# A Minibinder Against Kosmotoga PilT

The starting design is a 91-residue minibinder with three helices and a short strand. Its target is the PilT protein from Kosmotoga, possibly a single domain of it. All structures and binding effects described here are computed, and none is measured.

Target sequence: MPKTIEENEKYLEVLTFIFKKIDIGSIKAFSSVLTLAEVLVRPFVKGEQHLINEYISIFTSCENLSLIPVEKEIAVLAAKIRAKNGLKLPDALHFATAKVYKCELFITNDKHFNGISDSEIQIVLLDDLLDKNV

Starting binder: NDDDDDEEREEVRRQLREVMRELNRARDAGASAEERRRLLEGLFQILENAKKQRRIRLYLDYKDFRLLLGGDDDDSEDRQWFRRMLRRRRQ

The predicted pose of the binder on its target:
Amino acid sequence: MPKTIEENEKYLEVLTFIFKKIDIGSIKAFSSVLTLAEVLVRPFVKGEQHLINEYISIFTSCENLSLIPVEKEIAVLAAKIRAKNGLKLPDALHFATAKVYKCELFITNDKHFNGISDSEIQIVLLDDLLDKNV
Amino acid sequence: NDDDDDEEREEVRRQLREVMRELNRARDAGASAEERRRLLEGLFQILENAKKQRRIRLYLDYKDFRLLLGGDDDDSEDRQWFRRMLRRRRQ
């Protein structure tokens, strides 16, 4: 559940800047098939077939966004990341996917990534971009 | 400009780390929302310019998509723009 409507609107503003760059093709974006499973739960619970179809089509129709399956290499690396950092398995799989696909940025709203560093990927916590005094 | 481009990737990573330090300092100093957006735009300009032949690669986790997809009753212009962008891509 989002914490507040005001916080969600600030996050949305930042993500919209990112997606505008994806839309014009200057950025290649990646995520995991886990994302699809995670976002579809609520539409399935509510029986909202039109949203289910729309969400699935997002990941099949956007040329600058690739949804990556959980490959063997990703699973092995996720286990190593989890052993080293204590991340929950879904988080470790997301991060491993980003590493295998050589992403430069890892965009997340998950505080469990706070304090994690990597020599190849810059982790961008959305909270770090928000003005706590606004 | 094959696997031997590790020096260029490391320079991009160094520039990214520096911009993120600037964003964190601006946040801690109470910078305006507009100044933070300018720093974020600067971040992506650095990434776009680092290697003109290679697109910047970034990862989005599922919570980013939950925020963008929202609920049916959200009137935000940003969400309306995002939904229109997605519909355009379906064709």

The binder's strand, Arg57 to Asp61, lies between two target strands, making backbone hydrogen bonds with Lys28 and Phe30 on one side and Glu104, Leu105 and Ile107 on the other. Helices 1 and 2 cover the target around Val124 and Ile18, while a long loop and helix 3 lie near its Leu15 and Phe19.

Each trial modifies the reference, the best design so far. Changed residues always belong to the binder, and the residues they touch belong to the target.

## The central strand and its loops

Trial 1 combines Arg55Ala and Asp61Asn. Loop residue Arg55 hydrogen-bonds to Asn64 and lies against the like-charged Lys28, while Asp61, on the strand, bonds to Ile107 and Thr108. The variant looks like neither a better nor a worse binder in the prediction, and is set aside. The pose shifts, with Ala55 touching Ile27 and Asn61 adding His94 and Phe106. Gains and losses may cancel.

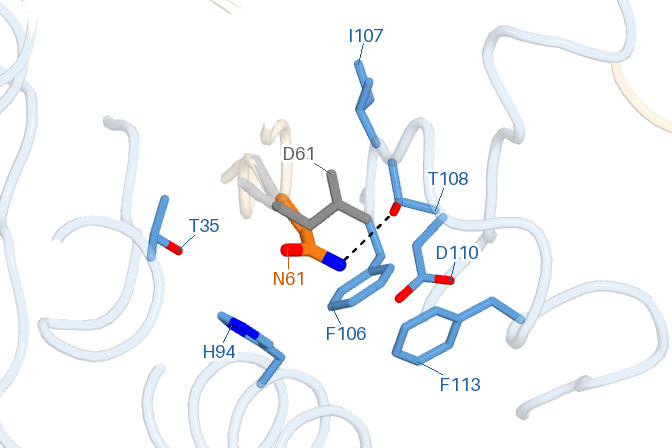
Asp61Asn near the target's His94, Phe106 and Thr108, with the old side chain gray, the new one orange and target residues blue. In every panel, a dashed line is a polar contact in that particular model; the text counts only contacts that most of the models share.

Trial 2 makes Asp64Ile in the long loop, where the aspartate rests against Leu15 and Ile107. Predicted affinity rises, and the variant becomes the reference. Ile64 keeps both partners and adds Thr108 and Leu126. A carboxylate is costly to bury among aliphatic groups, so a hydrocarbon side chain probably suits these surroundings better.

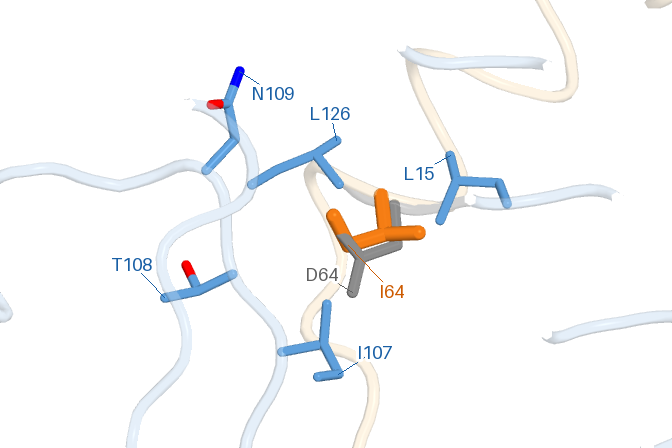
Asp64Ile with the target's Leu15, Ile107, Thr108 and Leu126.

Trial 3 tests Tyr59Ile. This strand tyrosine packs among Phe30, Thr97, Ala98, Cys103 and Phe106, and hydrogen-bonds to His94 and the Ser32 backbone. Modelled in the complex, the variant is seemingly a weaker binder, and it is dropped. Isoleucine keeps the strand pairing and most of the packing but loses Cys103 and the side-chain hydrogen bonds. The pocket appears to favor a long ring with a polar tip.

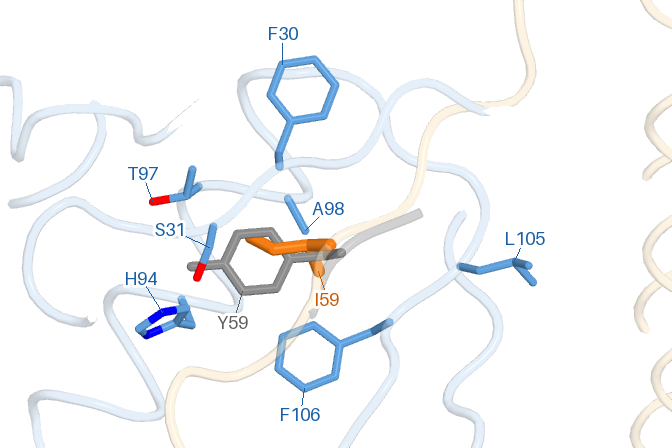
Tyr59Ile among the target's Phe30, His94, Thr97 and Phe106.

## The flanking helices and the ends of the strand

Trial 4 pairs Arg13Gln with Ile56Met. In the reference, Arg13 of helix 1 only grazes Glu104 and Glu120, and Ile56, just before the strand, makes backbone bonds to Ser26 and Lys28. The computed interaction is strengthened, and both changes are carried forward. Gln13 packs on Glu120 and bonds to its backbone, while Met56 keeps the Lys28 bond and reaches Glu104. Either closer fit could be responsible.

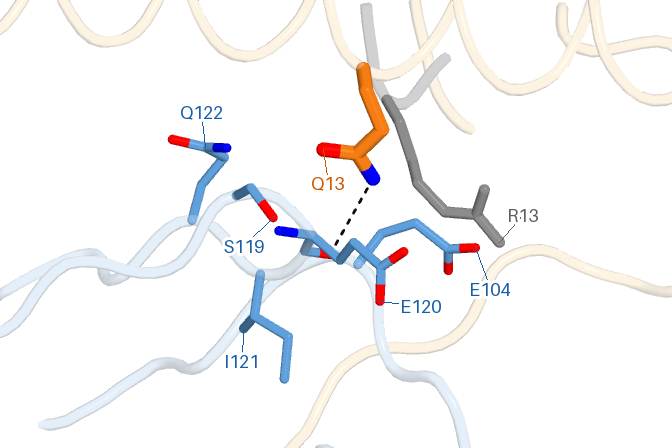
Arg13Gln beside the target's Glu104, Glu120 and Gln122.

Trial 5 introduces Asp61Leu and Arg90Gln. Asp61 bonds to Thr108 close to the like-charged Asp110, and Arg90, in helix 3, has no lasting partner. The predicted binding call is a loss, so the reference stands. Leu61 gives up the Thr108 hydrogen bond but gains His94, Phe106 and Phe113, and Gln90 touches Ser57. These contacts do not readily explain the decline, and neither change is tested alone.

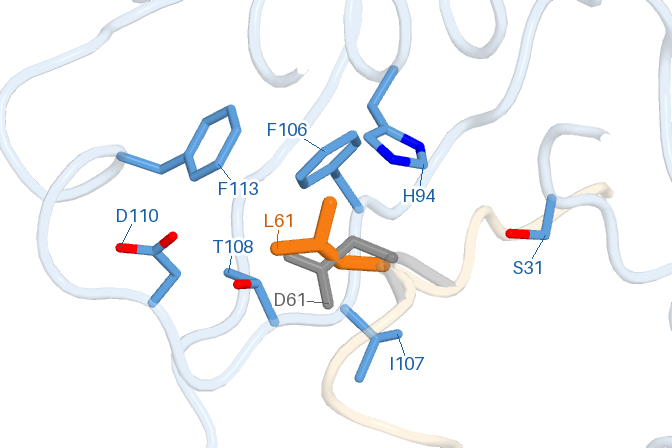
Asp61Leu with the target's His94, Phe106, Asp110 and Phe113.

Trial 6 combines Arg37Ile and Asp73Glu. Arg37, in helix 2, forms a salt bridge with Glu13, touches Val14 and bonds to the Leu129 backbone; loop residue Asp73 has no steady contact. In the model the variant looks about as good a binder as the reference, which is retained. Ile37 keeps only Val14, while Glu73 finds Lys46. One salt bridge may replace the other, or both may contribute little.

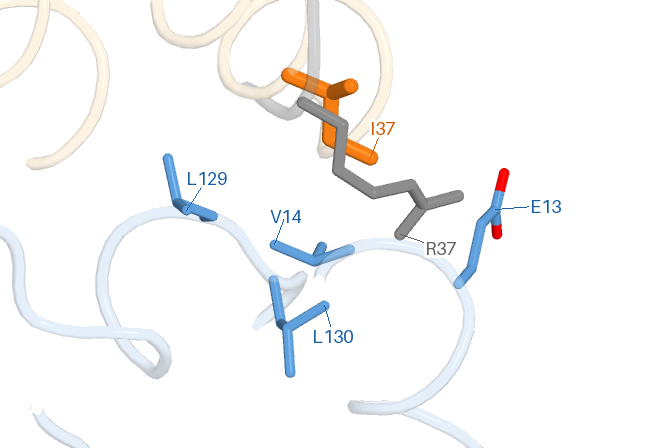
Arg37Ile near the target's Glu13, Val14 and Leu129.

Trial 7 brings Leu58Met, Ile64Ala, Leu67Met and Arg88Lys. Leu58, on the strand, touches Ile27 and Ala29; Ile64 touches Phe19, Ile107, Thr108 and Leu126; Leu67 lies on Tyr11 and Asn109; and Arg88 pairs with Asp23. Predicted affinity holds steady, and nothing is adopted. Met58 extends to Ile18, Ile22 and Leu105, but Ala64 makes only glancing contact, Met67 keeps just Tyr11, and Lys88 loses the salt bridge. Extra strand packing may offset these losses. Alternatively, the earlier benefit at position 64 may owe much to simply removing the charge.

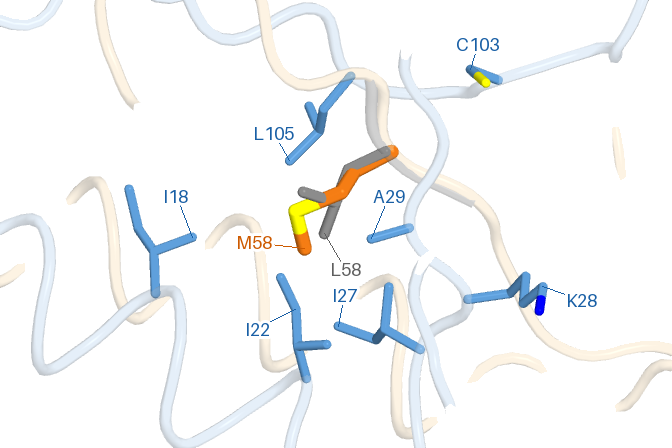
Leu58Met among the target's Ile18, Ile22, Ile27 and Leu105.

## Helix 2 and the long loop

Trial 8 makes Leu47Phe, Phe65Ser, Asp73Glu and Arg79Phe. Leu47, in helix 2, packs on Ile27, Glu104 and Leu105, and loop residue Phe65 on a patch including Phe19, Thr35 and Phe59. Asp73 is free, and Arg79 of helix 3 brushes Asn8. The modelled variant appears to bind far more weakly and is discarded. Phe47 retains only Glu104, Ser65 and Glu73 have no steady partner, and Phe79 meets Leu51 and Tyr55. The binder's Phe44 also leaves Ile18. Disturbed helix 2 packing is plausible, though no single change can be blamed.

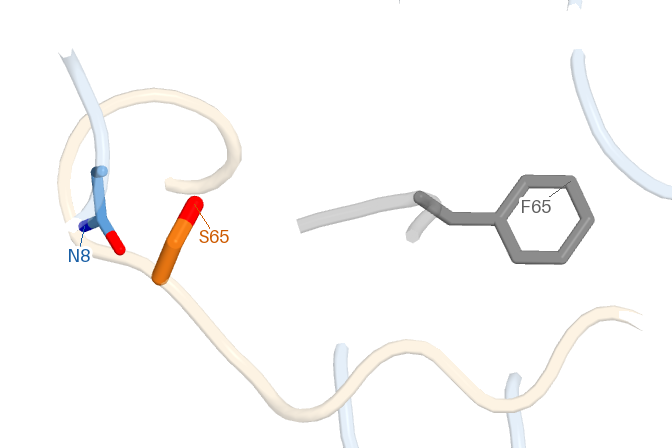
Phe65Ser near the target's Asn8, with the old binder laid onto the new pose.

Trial 9 pairs Phe44Leu with Arg79Gln. Phe44, in helix 2, spans Phe17, Ile18, Lys21, Ile27 and Leu105, whereas Arg79 scarcely reaches Asn8. The computed interaction is greatly weakened, and the pair is rejected. Leu44 loses Lys21 and Leu105, and Gln79 makes no steady contact. Since Arg79 had little to lose, the likelier cause is that leucine underfills the space occupied by the ring.

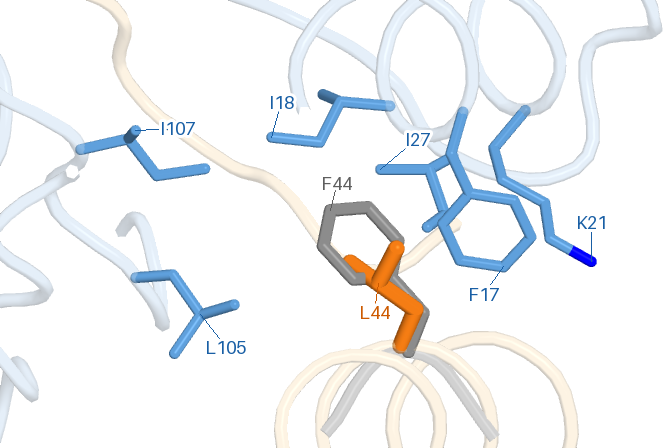
Phe44Leu with the target's Phe17, Ile18, Lys21 and Leu105.

Trial 10 combines Asp61Leu, Phe65Asn, Leu67Arg and Met85Arg. Asp61 sits by Thr108 and Asp110, Phe65 on the patch around Phe19 and Phe59, Leu67 on Tyr11 and Asn109, and Met85 of helix 3 on Thr16 and Phe19. The predicted binding call is a gain, and this variant becomes the reference. Leu61 packs on His94, Phe106 and Phe113 and adds backbone bonds to Thr108 and Asn109. Asn65 largely leaves the surface, while Arg67 and Arg85 form salt bridges with Glu48 and Asp23.

The new charge pairs and longer strand pairing may both help. Leu61 also appeared in trial 5, so its value may depend on its neighbors. Losing Phe65 is evidently tolerable here, which cautions against blaming it for trial 8.

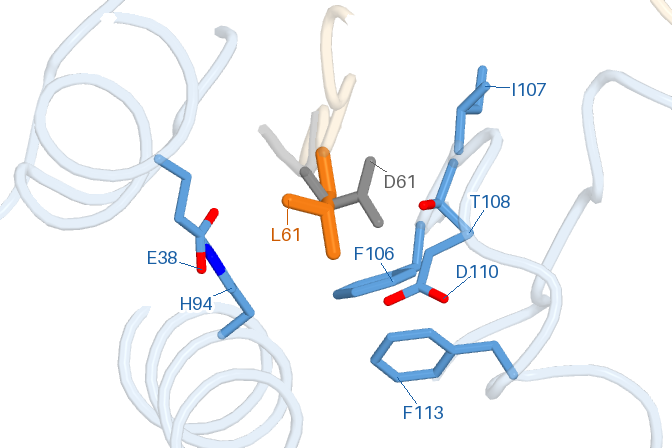
Asp61Leu beside the target's His94, Phe106, Thr108 and Phe113.

Trial 11 tests Leu47Thr and Leu68Tyr. Leu47 packs on Glu104 and Leu105, and loop residue Leu68 makes a backbone bond to Tyr55. The variant looks like a much worse binder in the prediction and is dropped. Neither new residue holds a steady contact, and the binder's Phe44 again loses Ile18. Together with trial 8, this suggests that position 47 suits leucine better than a bulkier or a smaller, polar side chain, although neither trial isolates it.

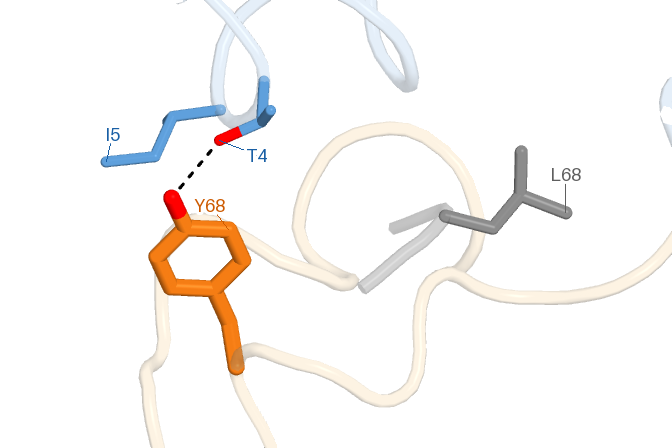
Leu68Tyr near the target's Thr4 and Ile5, with the old binder laid onto the new pose.

Trial 12 makes Gln13Asn, Arg17Phe, Phe44Ile and Arg57Lys. In helix 1, Gln13 bonds to Glu120 and Gln122, and Arg17 to the Ser119 backbone. Phe44 covers Phe17, Ile18, Lys21, Ile27 and Ile107, while Arg57 reaches from the strand to the Tyr101 backbone. Predicted affinity falls sharply, leaving the reference in place. Asn13 and Phe17 of the binder lose contact, Ile44 keeps only the target's Phe17 and Lys21, and Lys57 misses Tyr101. Shrinking position 44 echoes trial 9, but the lost hydrogen bonds may share the cost.

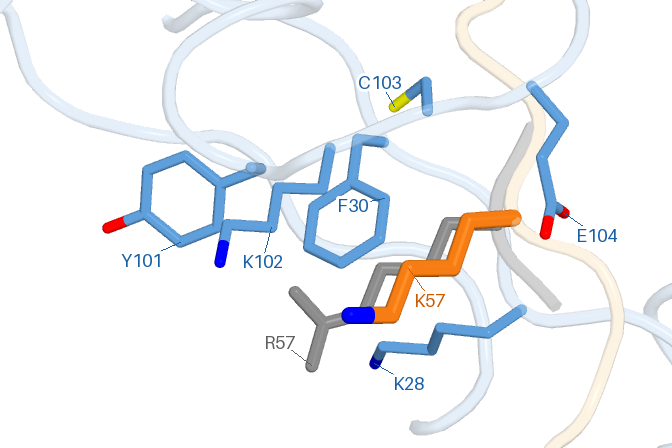
Arg57Lys with the target's Phe30, Tyr101, Cys103 and Glu104.

## The hydrophobic core and its rim

Trial 13 pairs Leu40Phe with Leu58Val. Leu40, in helix 2, touches Phe17 and Leu129, and Leu58 touches Ile22, Ile27, Ala29, Leu105 and Ile107. The modelled variant is seemingly a stronger binder, and both changes are kept. Phe40 additionally reaches Val14, Ile18, Ile107 and Val124, while Val58 gives up Ile22 and Ala29 but preserves the backbone pairing. The ring probably fills hydrophobic space, and valine, which favors strands, may complement it. Their contributions cannot be separated.

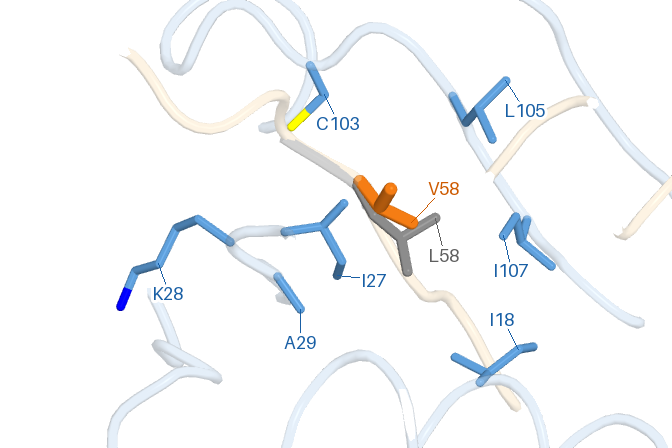
Leu58Val among the target's Ile27, Ala29, Leu105 and Ile107.

Trial 14 makes Tyr59Leu alone, at the strand position whose ring lies by Phe30 and whose hydroxyl end meets Ser32 and His94. The computed interaction is weakened, and tyrosine stays. Leu59 keeps Thr97, Ala98, Cys103 and Phe106 but loses Phe30, Ser31 and the side-chain hydrogen bonds. As with isoleucine, hydrophobic character alone seems insufficient.

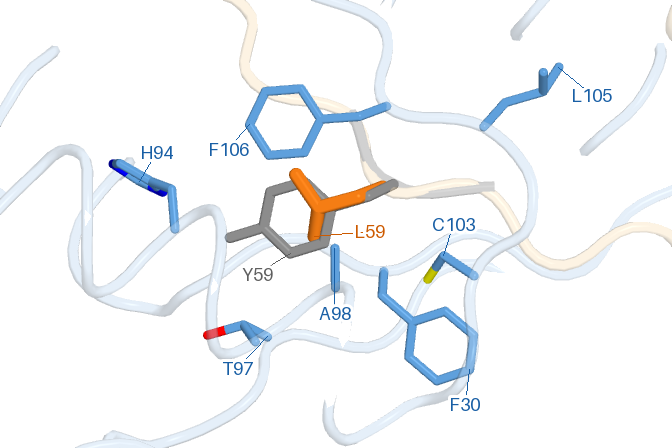
Tyr59Leu with the target's Phe30, His94, Thr97 and Phe106.

Trial 15 combines Met20Ala, Glu41Gln, Asn65Ala and Leu69Glu. Met20 of helix 1 lies on Gln122 and Val124, and Glu41 of helix 2 on Phe17; in the loop, Asn65 grazes Arg42 and Leu69 touches Glu54. The predicted binding call is no change, and the reference is retained. Ala20 keeps Gln122, Gln41 keeps Phe17, and both loop positions disengage. The surrendered contacts probably contribute little.

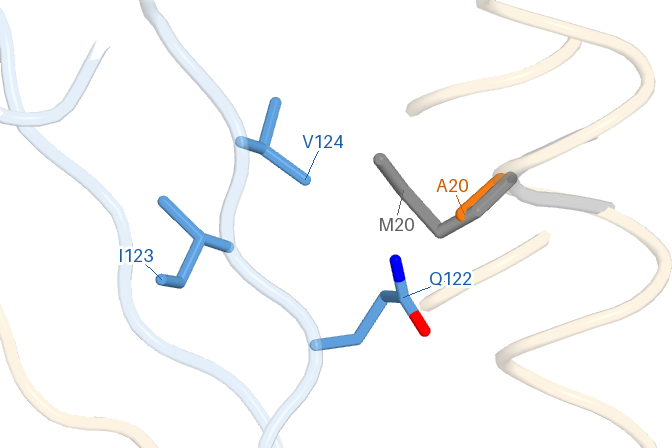
Met20Ala beside the target's Gln122 and Val124.

Trial 16 joins Tyr59Leu and Leu69Glu, replacing the tyrosine bonded to Ser32 and His94 and the leucine on Glu54. The variant looks like a worse binder in the model and is not kept. Leu59 again loses those bonds and Phe30, and Glu69 has no steady partner. Tyr59Leu alone was enough for a predicted loss in trial 14, making it the likely cause.

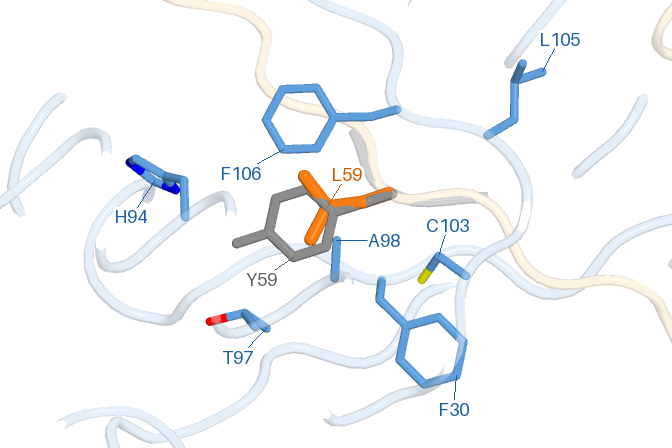
Tyr59Leu near the target's Phe30, His94, Ala98 and Cys103.

Trial 17 makes Arg36Leu and Arg89Leu. Arg36, in helix 2, bonds to the backbone of Asp128 and Leu130, while Arg89 of helix 3 has no lasting contact. Predicted affinity stays about level, so the reference stands. Leu36 packs on Leu129 and Leu89 on Ile58. At these edges, modest hydrophobic contacts seem to be an even trade for the hydrogen bonds.

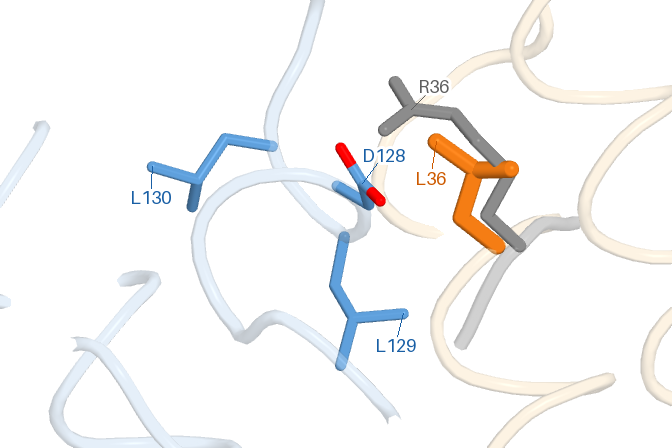
Arg36Leu with the target's Asp128, Leu129 and Leu130.

## The interface as a whole

The best design is the one from trial 13, carrying Arg13Gln, Leu40Phe, Ile56Met, Leu58Val, Asp61Leu, Asp64Ile, Phe65Asn, Leu67Arg and Met85Arg. It is predicted to bind far better than the starting design, with a confidently modelled interface.

Final binder: NDDDDDEEREEVQRQLREVMRELNRARDAGASAEERRRLFEGLFQILENAKKQRRMRVYLLYKINRRLLGGDDDDSEDRQWFRRRLRRRRQ

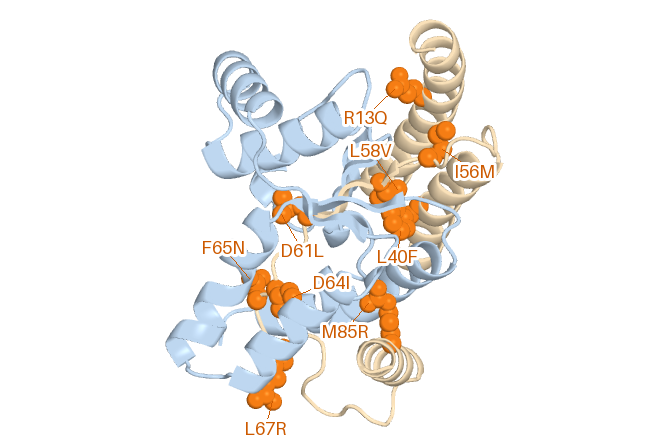
The final complex, with the target pale blue, the binder pale orange and side chains that differ from the start as orange spheres.

The predictions favor a binder strand paired on both edges with the target's strands. The clearest side-chain preference is tyrosine at binder position 59, where it packs against the target's Phe30 and Phe106 and bonds to Ser32 and His94. At position 64, isoleucine is favored over aspartate, although its partners shift to Val39 and Tyr55 in the final model.

Combined changes suggest that helix 2 should present phenylalanines at 40 and 44 and leucine at 47 to the hydrophobic surface around the target's Phe17, Ile18, Leu105 and Ile107. Valine at 58 and leucine at 61 suit this setting. Around the core, the favored design has Gln13 bonding to the target's Glu120 backbone and Arg85 pairing with its Asp23, while binder positions 20, 36, 37, 41, 65, 69 and 89 appear more tolerant.

The predictions argue against aliphatic substitutes for Tyr59 and a return to aspartate at 64 and, less conclusively, against shrinking Phe44 or replacing Leu47.